Scientist: The target is ferrous iron transport protein A from Bifidobacterium: MALPRQIPSGARVVVRVIEGVDPADGRTKFRDFVGHVLAWDGRTLELSRDAAANGSRPQQRVSIDADTIATLKPVPERPRVRP

The starting nanobody, numbered sequentially along its chain, is: EVQLVESGGGVVQPGGSLRLSCAASGFPIGLYAMYWYRQAAGIERELIASIRLLDITDYVDSVKGRFTISRDNSENTMYLQMNSLRAEDTGLYYCARRDPTGVHINGPVPPAKVYWGQGTLVTVSS

Folding the sequences together gives this model.
């Protein structure tokens, strides 16, 4: 799947990143980042990564090389009040 | 040692076809983003096709529908099938491996390392 040429600033996305291939078993390792797009120039995605819901990690600015992106999908905003 | 060797270039008439090969050594080709570039005389190298991890492919508009990038991981070789060739496709064709910079938190992205082949010449002439 090709990445989009334009991604609006402020869009909330989930980005699945390839972290590597385990040489012992050949399995691809993934990591997901959820946040709001700060910038996209076709090569680097700048993301304001959401803080962890449980408070263990603050919001982070994350720079992601497009070549490591397996999938990028829009996601809904978090609810203002948690159930 | 990383090496990339292009082959398959030659002289072809407009409307003809060529298949370029990029034989890789020193690394498994399926684990890296791989690219074809071309360079016409007096012009900077132009990215024309890419095959990224999980075989995600992309092309510049000028070659879409005419060129197909692929790779055979068991032969450690990448290919560019070029159909419906035009005079403007004339140039030196390079394969390249780009090492992705990954994910960087609260810091600048370092420049990617790129490994180049030596190129193979394609001439489209009537």
């Amino acid at each position: 799947m090709a990445l989009p040429r334009q991604i609006p600033s402020g869009a909330r996305v989930v980005v699945r990143v390839i972290e590597g291939v385990d040489p012992a078993d050949g399995r691809t390792k993934f990591r997901d980042f959820v946040g709001h797009v700060l910038a996209w120039d076709g090569r680097t995605l700048e993301l304001s990564r959401d803080a962890a819901a449980n408070g263990s990690r603050p919001q982070q600015r994350v720079s992601i090389d497009a070549d490591t992106i397996a999938t990028l999908k829009p996601v809904p905003e978090r609810p203002r009040v948690r159930p | 040692e990383v090496q990339l060797v292009e082959s398959g270039g030659g002289v072809v008439q407009p409307g003809g076809s060529l298949r370029l090969s990029c034989a890789a050594s020193g690394f498994p080709i399926g684990l890296y983003a791989m690219y074809w570039y071309r360079q016409a005389a007096g012009i900077e190298r132009e990215l024309i096709a890419s095959i990224r991890l999980l075989d995600i492919t992309d092309y510049v508009d000028s070659v879409k529908g005419r060129f197909t990038i692929s790779r055979d991981n068991s032969e450690n070789t990448m290919y560019l099938q070029m159909n419906s060739l035009r005079a403007e496709d004339t140039g030196l064709y390079y394969c390249a491996r780009r090492d992705p910079t990954g994910v960087h938190i609260n810091g600048p992205v370092p420049p990617a390392k790129v490994y180049w082949g030596q190129g193979t010449l394609v001439t489209v002439s009537s």

Colleague: All structures and binding effects here are computational predictions, not measurements.

Scientist: In the binder's CDR3, P100 rests on target T68 and G107 grazes target S63. Would P100I with G107A be expected to raise or lower binding?

Colleague: Neither; predicted binding is about the same, so the starting design remains our template. I100 only brushes target D65 and T68, while A107's backbone hydrogen-bonds to target S63. Looser packing may offset the new bond.

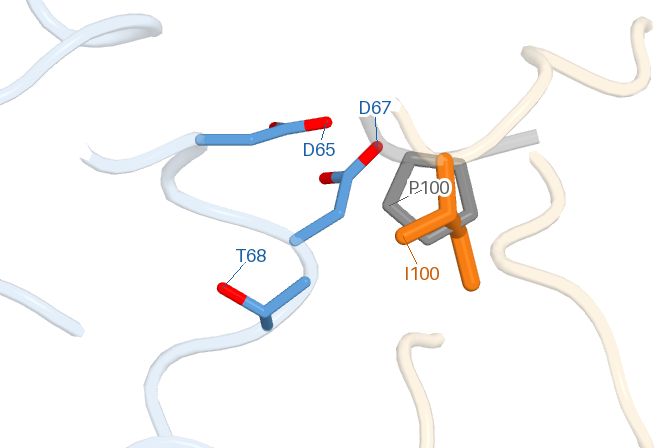
P100I beside target D65, D67 and T68, with the old side chain gray, the new one orange and target residues blue. The close-ups each come from a single predicted structure, whose polar contacts are dashed; the text follows the consensus of the predictions, so the two can differ.

Scientist: Evaluate V103Y with V109P. In CDR3, V103 lies against target V17, F33 and I64, and V109 against target S63.

Colleague: Predicted affinity increases, and both changes enter the template. Y103 keeps those hydrophobic partners, reaches target V62 and hydrogen-bonds to target E19 and R31. P109 stays on S63. Tyrosine plausibly suits a greasy patch with a polar rim, though proline may also contribute by stiffening the loop.

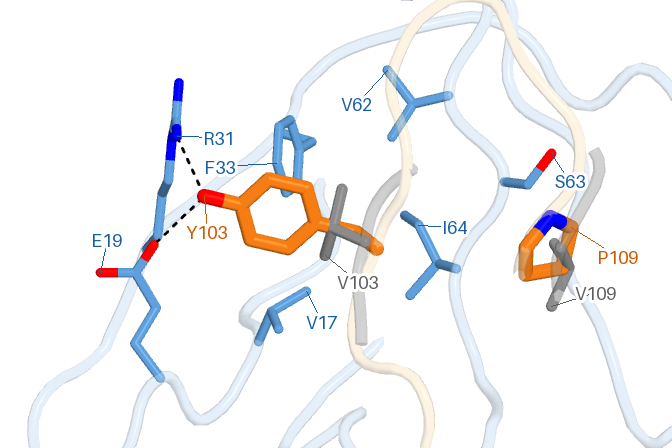
V103Y and V109P with target V17, E19, R31, F33 and S63.

Scientist: How would you classify P100H with T101V? Binder P100 touches target T68, while T101 hydrogen-bonds to target D65 through backbone and side chain.

Colleague: Predicted binding is greatly decreased. H100 meets target D65 and T68, and binder G102 gains a backbone bond to T68, but V101 loses steady contact and binder R98 loses its salt bridge to D65. Disruption around that aspartate is the likely cost.

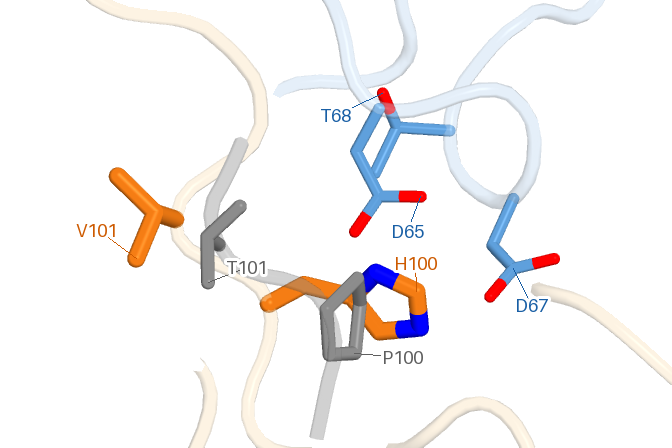
P100H and T101V near target D65, D67 and T68.

Scientist: Would T101V alone help or hurt, given that it removes the hydroxyl bonded to target D65?

Colleague: Neither, really, in the predictions, so the template stands. V101 keeps the backbone bond and sits against D65. The hydroxyl seems dispensable, suggesting the previous loss involves H100 or the combination.

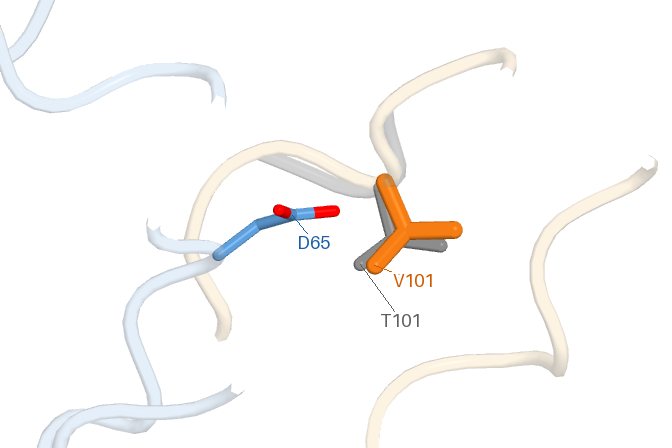
T101V beside target D65.

Scientist: Binder Y103 covers the patch around target F33, and N106 hydrogen-bonds to target R61's backbone. Would swapping the template for a Y103L, N106T candidate improve our hit?

Colleague: No, a large predicted setback. No reliable bound arrangement emerges, so new contacts cannot be described. Losing tyrosine's reach and asparagine's amide could both matter.

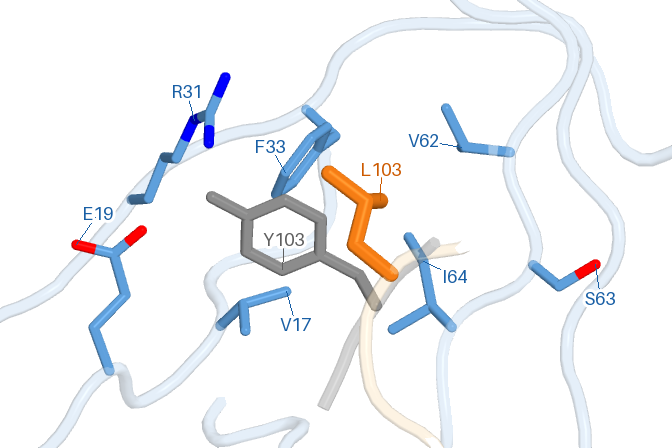
Y103L among target V17, E19, R31 and F33.

Scientist: I56 in CDR2 touches target M1, and I105 in CDR3 touches target Q60. Would I56F with I105F raise or lower binding?

Colleague: Neither; expected binding hardly moves, and both isoleucines stay. F56 adds target A70 and F105 adds target F33 and V62, but binder N106 loses its side-chain bond to target R61's backbone. Extra packing may merely compensate.

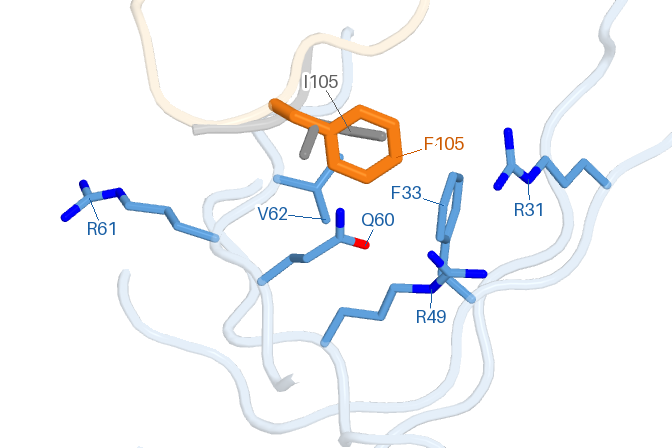
I105F near target F33, Q60 and V62.

Scientist: Evaluate L31Y with A33G in CDR1. L31 has no lasting target contact, and A33 sits against target D67.

Colleague: Computed affinity decreases. Y31 reaches target V21, but G33 no longer holds against D67, and binder framework residue D61 loses a salt bridge to target R5. The new contact apparently cannot repay those losses.

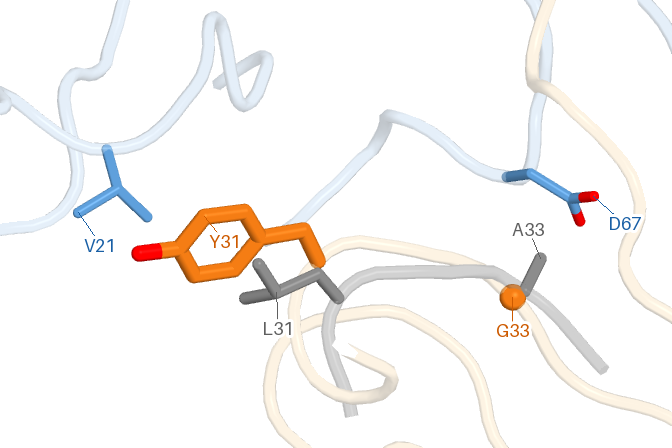
L31Y and A33G with target V21 and D67.

Scientist: Classify R52T with H104Y. R52 in CDR2 touches target L3 and D67 and hydrogen-bonds to the backbone of target A66 and I69. Binder H104 pairs backbone to backbone with target S63.

Colleague: Modelled binding is sharply decreased. Y104 preserves the pairing, but T52 has no stable partner, although binder L54 and I56 pick up target A70 and A2, respectively. Threonine is probably too short to replace arginine, but this pair doesn't isolate it.

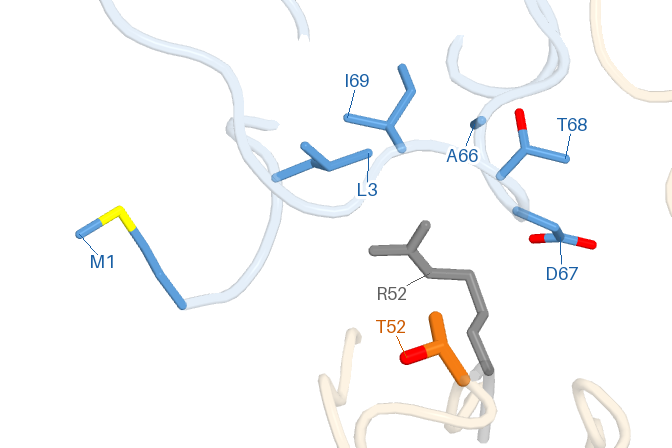
R52T near target L3, A66, D67 and I69.

Scientist: Would L54Y with I105L help or hurt? L54 in CDR2 leans on target I18, and binder I105 on target Q60.

Colleague: Hurt, and badly, by prediction. Y54 adds target F30 and a hydrogen bond to target T28, while L105 shifts to target V62. Binder R52 loses its bond to target I69's backbone, so the larger ring may displace CDR2.

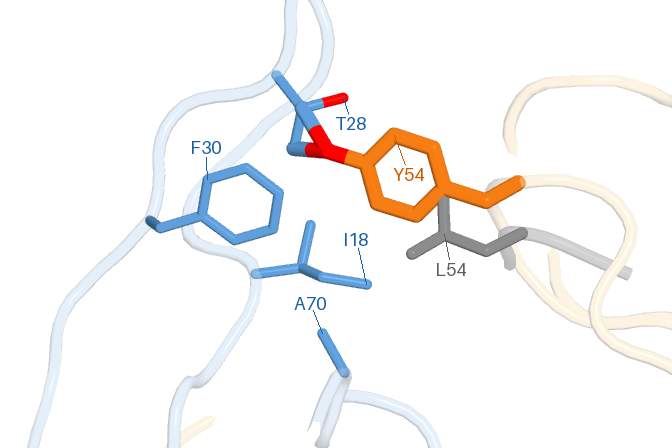
L54Y among target I18, T28, F30 and A70.

Scientist: Would R52Y alone improve on the template? It replaces the arginine bonded to the backbone of target A66 and I69.

Colleague: No, a major predicted setback, with no dependable placement on the target. Bulk seems insufficient here: tyrosine lacks arginine's branched hydrogen-bond donors and its positive charge beside target D67.

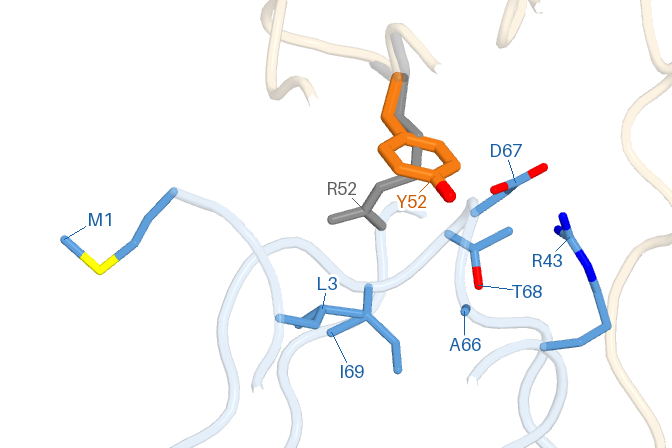
R52Y laid onto the earlier design's pose, near target A66, D67 and I69.

Scientist: Y35 in CDR1 hydrogen-bonds to target R43 and D67, while binder G107 skims target S63. Would Y35R with G107R raise or lower binding?

Colleague: Raise it, the predictions say, and both join the template. R35 forms a salt bridge with D67, while R107 still only skims S63. Charge pairing is the likelier explanation, though neither change appears alone.

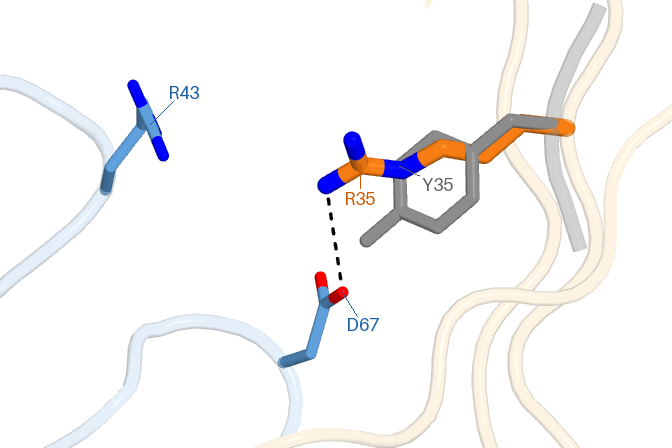
Y35R beside target R43 and D67.

Scientist: Evaluate Y59L with Y103I. In CDR2, Y59's backbone bonds to target R5, while binder Y103 spans the hydrophobic patch and its polar rim.

Colleague: Predicted affinity decreases. L59 loses steady contact, I103 retains only target V17 and F33, and binder I105 leaves target V62. Lost hydrogen bonds and packing probably share the blame.

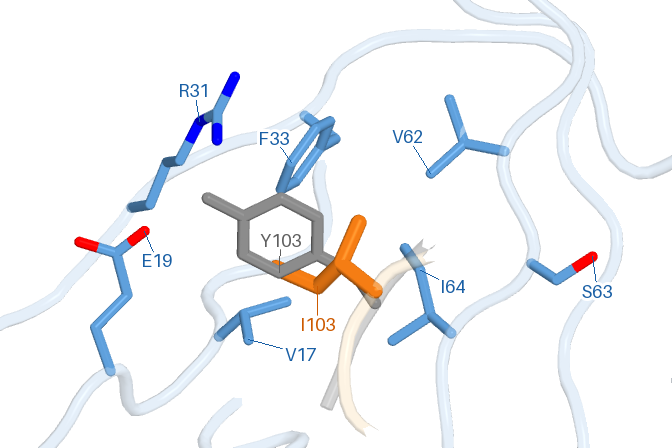
Y103I among target V17, E19, R31 and F33.

Scientist: Classify I56F with I105H. Binder I56 now touches target M1 and A70, and I105 touches target Q60 and V62.

Colleague: Decreased, as computed. Both new residues keep those partners, while binder R52 loses a bond to target D67's backbone. Histidine may be too polar beside V62, but the contacts don't settle the cause.

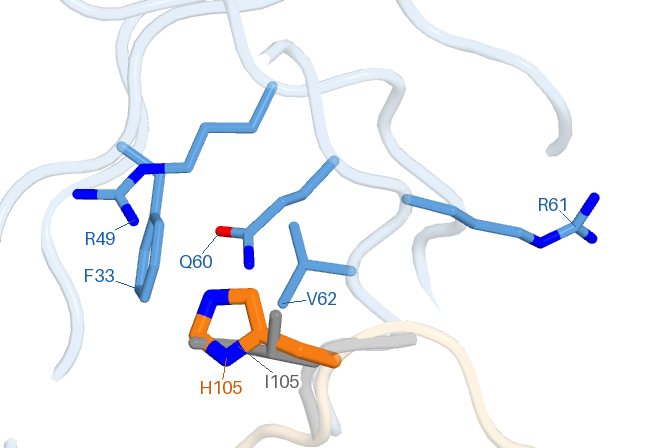
I105H near target F33, Q60 and V62.

Scientist: Would P100A with Y103V help or hurt? Binder P100 rests on target D67 and T68, and Y103 still bonds to target E19 and R31.

Colleague: Neither, really; predicted binding is similar and the template stays. A100 meets target D65, and V103 keeps only target V17, F33 and I64. Binder I56 and I105 also lose packing. The contacts don't explain the tie, though alanine might compensate by freeing the loop.

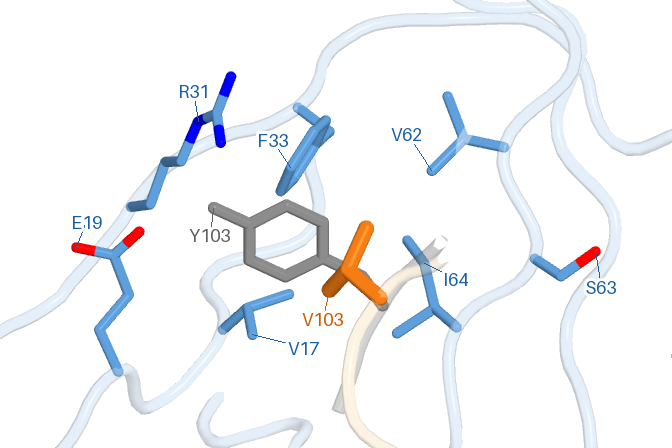
Y103V with target V17, E19, R31, F33 and I64.

Scientist: Would P100H alone, replacing that proline against target D67 and T68, improve our hit?

Colleague: Yes, a predicted improvement, and it becomes the template. H100 lies against target D65 and T68, where a polar ring may fit better. Its earlier loss comes alongside T101V and without R35 and R107, so the benefit seems to depend on context.

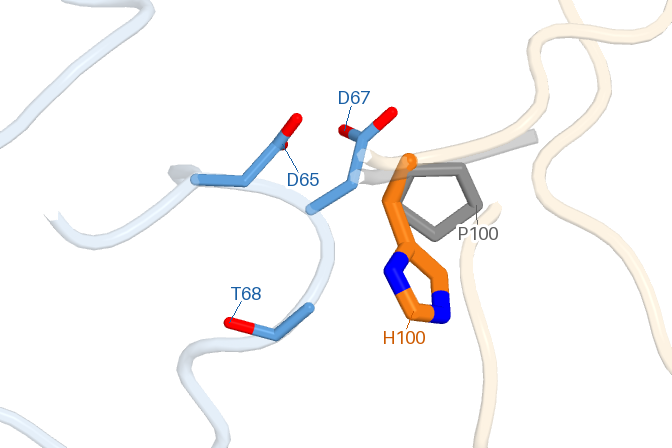
P100H beside target D65, D67 and T68.

Scientist: Would Y103V with N106G raise or lower binding? Binder Y103 holds its patch, while N106 touches target Q60 and bonds to target R61's backbone.

Colleague: Lower it, by prediction. V103 again gives up target E19, R31 and V62, and G106 keeps only the backbone pairing. Binder D58 also leaves target A2, and P109 leaves target S63. Smaller side chains and glycine's flexibility may loosen the fit.

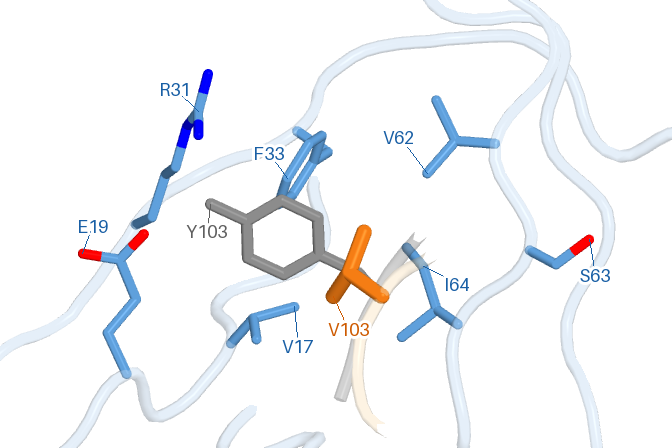
Y103V among target V17, E19, R31, F33 and V62.

Scientist: Evaluate R98K. In CDR3, R98 forms salt bridges with target D65 and D67, close to the like charge of target R43.

Colleague: Predicted affinity decreases, so R98 stays. K98 keeps the bridges and rests against D67, and binder R52 gains contact with target L3. The contacts leave this unexplained, though arginine's broad tip may span the aspartates better.

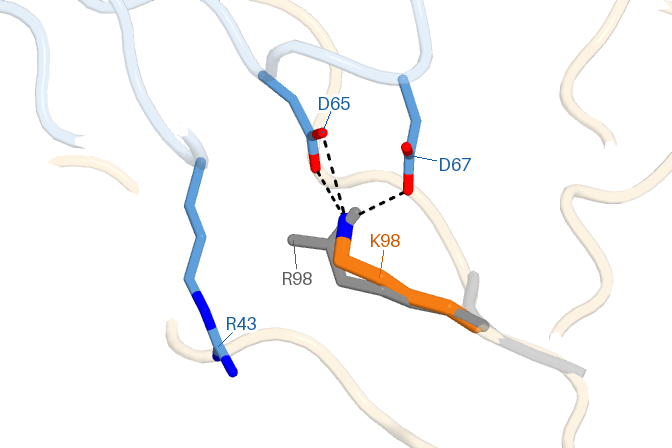
R98K near target R43, D65 and D67.

Scientist: Which candidate is best overall?

Colleague: The one carrying Y35R, P100H, V103Y, G107R and V109P, predicted to bind far better than the start: EVQLVESGGGVVQPGGSLRLSCAASGFPIGLYAMRWYRQAAGIERELIASIRLLDITDYVDSVKGRFTISRDNSENTMYLQMNSLRAEDTGLYYCARRDHTGYHINRPPPPAKVYWGQGTLVTVSS

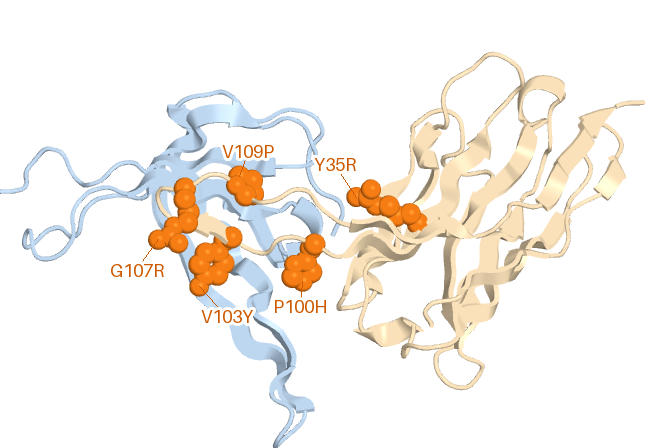
The final complex, with the target pale blue, the binder pale orange and side chains that differ from the start as orange spheres.

Scientist: What does this target want from a binder?

Colleague: The predictions favor arginines at binder positions 35, 52 and 98, around target D65 and D67 and the neighboring backbone, with histidine at 100 alongside T101. They favor CDR3 pairing its backbone at 102, 104 and 106 with the target strand from R61 to D65. Along that stretch, the binder appears best served by tyrosine at 103, covering hydrophobic surface while reaching polar partners, a hydrophobic residue at 105 and asparagine at 106.

They argue against replacing binder R52, or putting even lysine at 98. Candidates that shrink 103 usually fare worse, as do those with glycine at 33 or tyrosine at 54, though that evidence comes from paired changes. Above all, they discourage adding bulk at the expense of existing hydrogen bonds.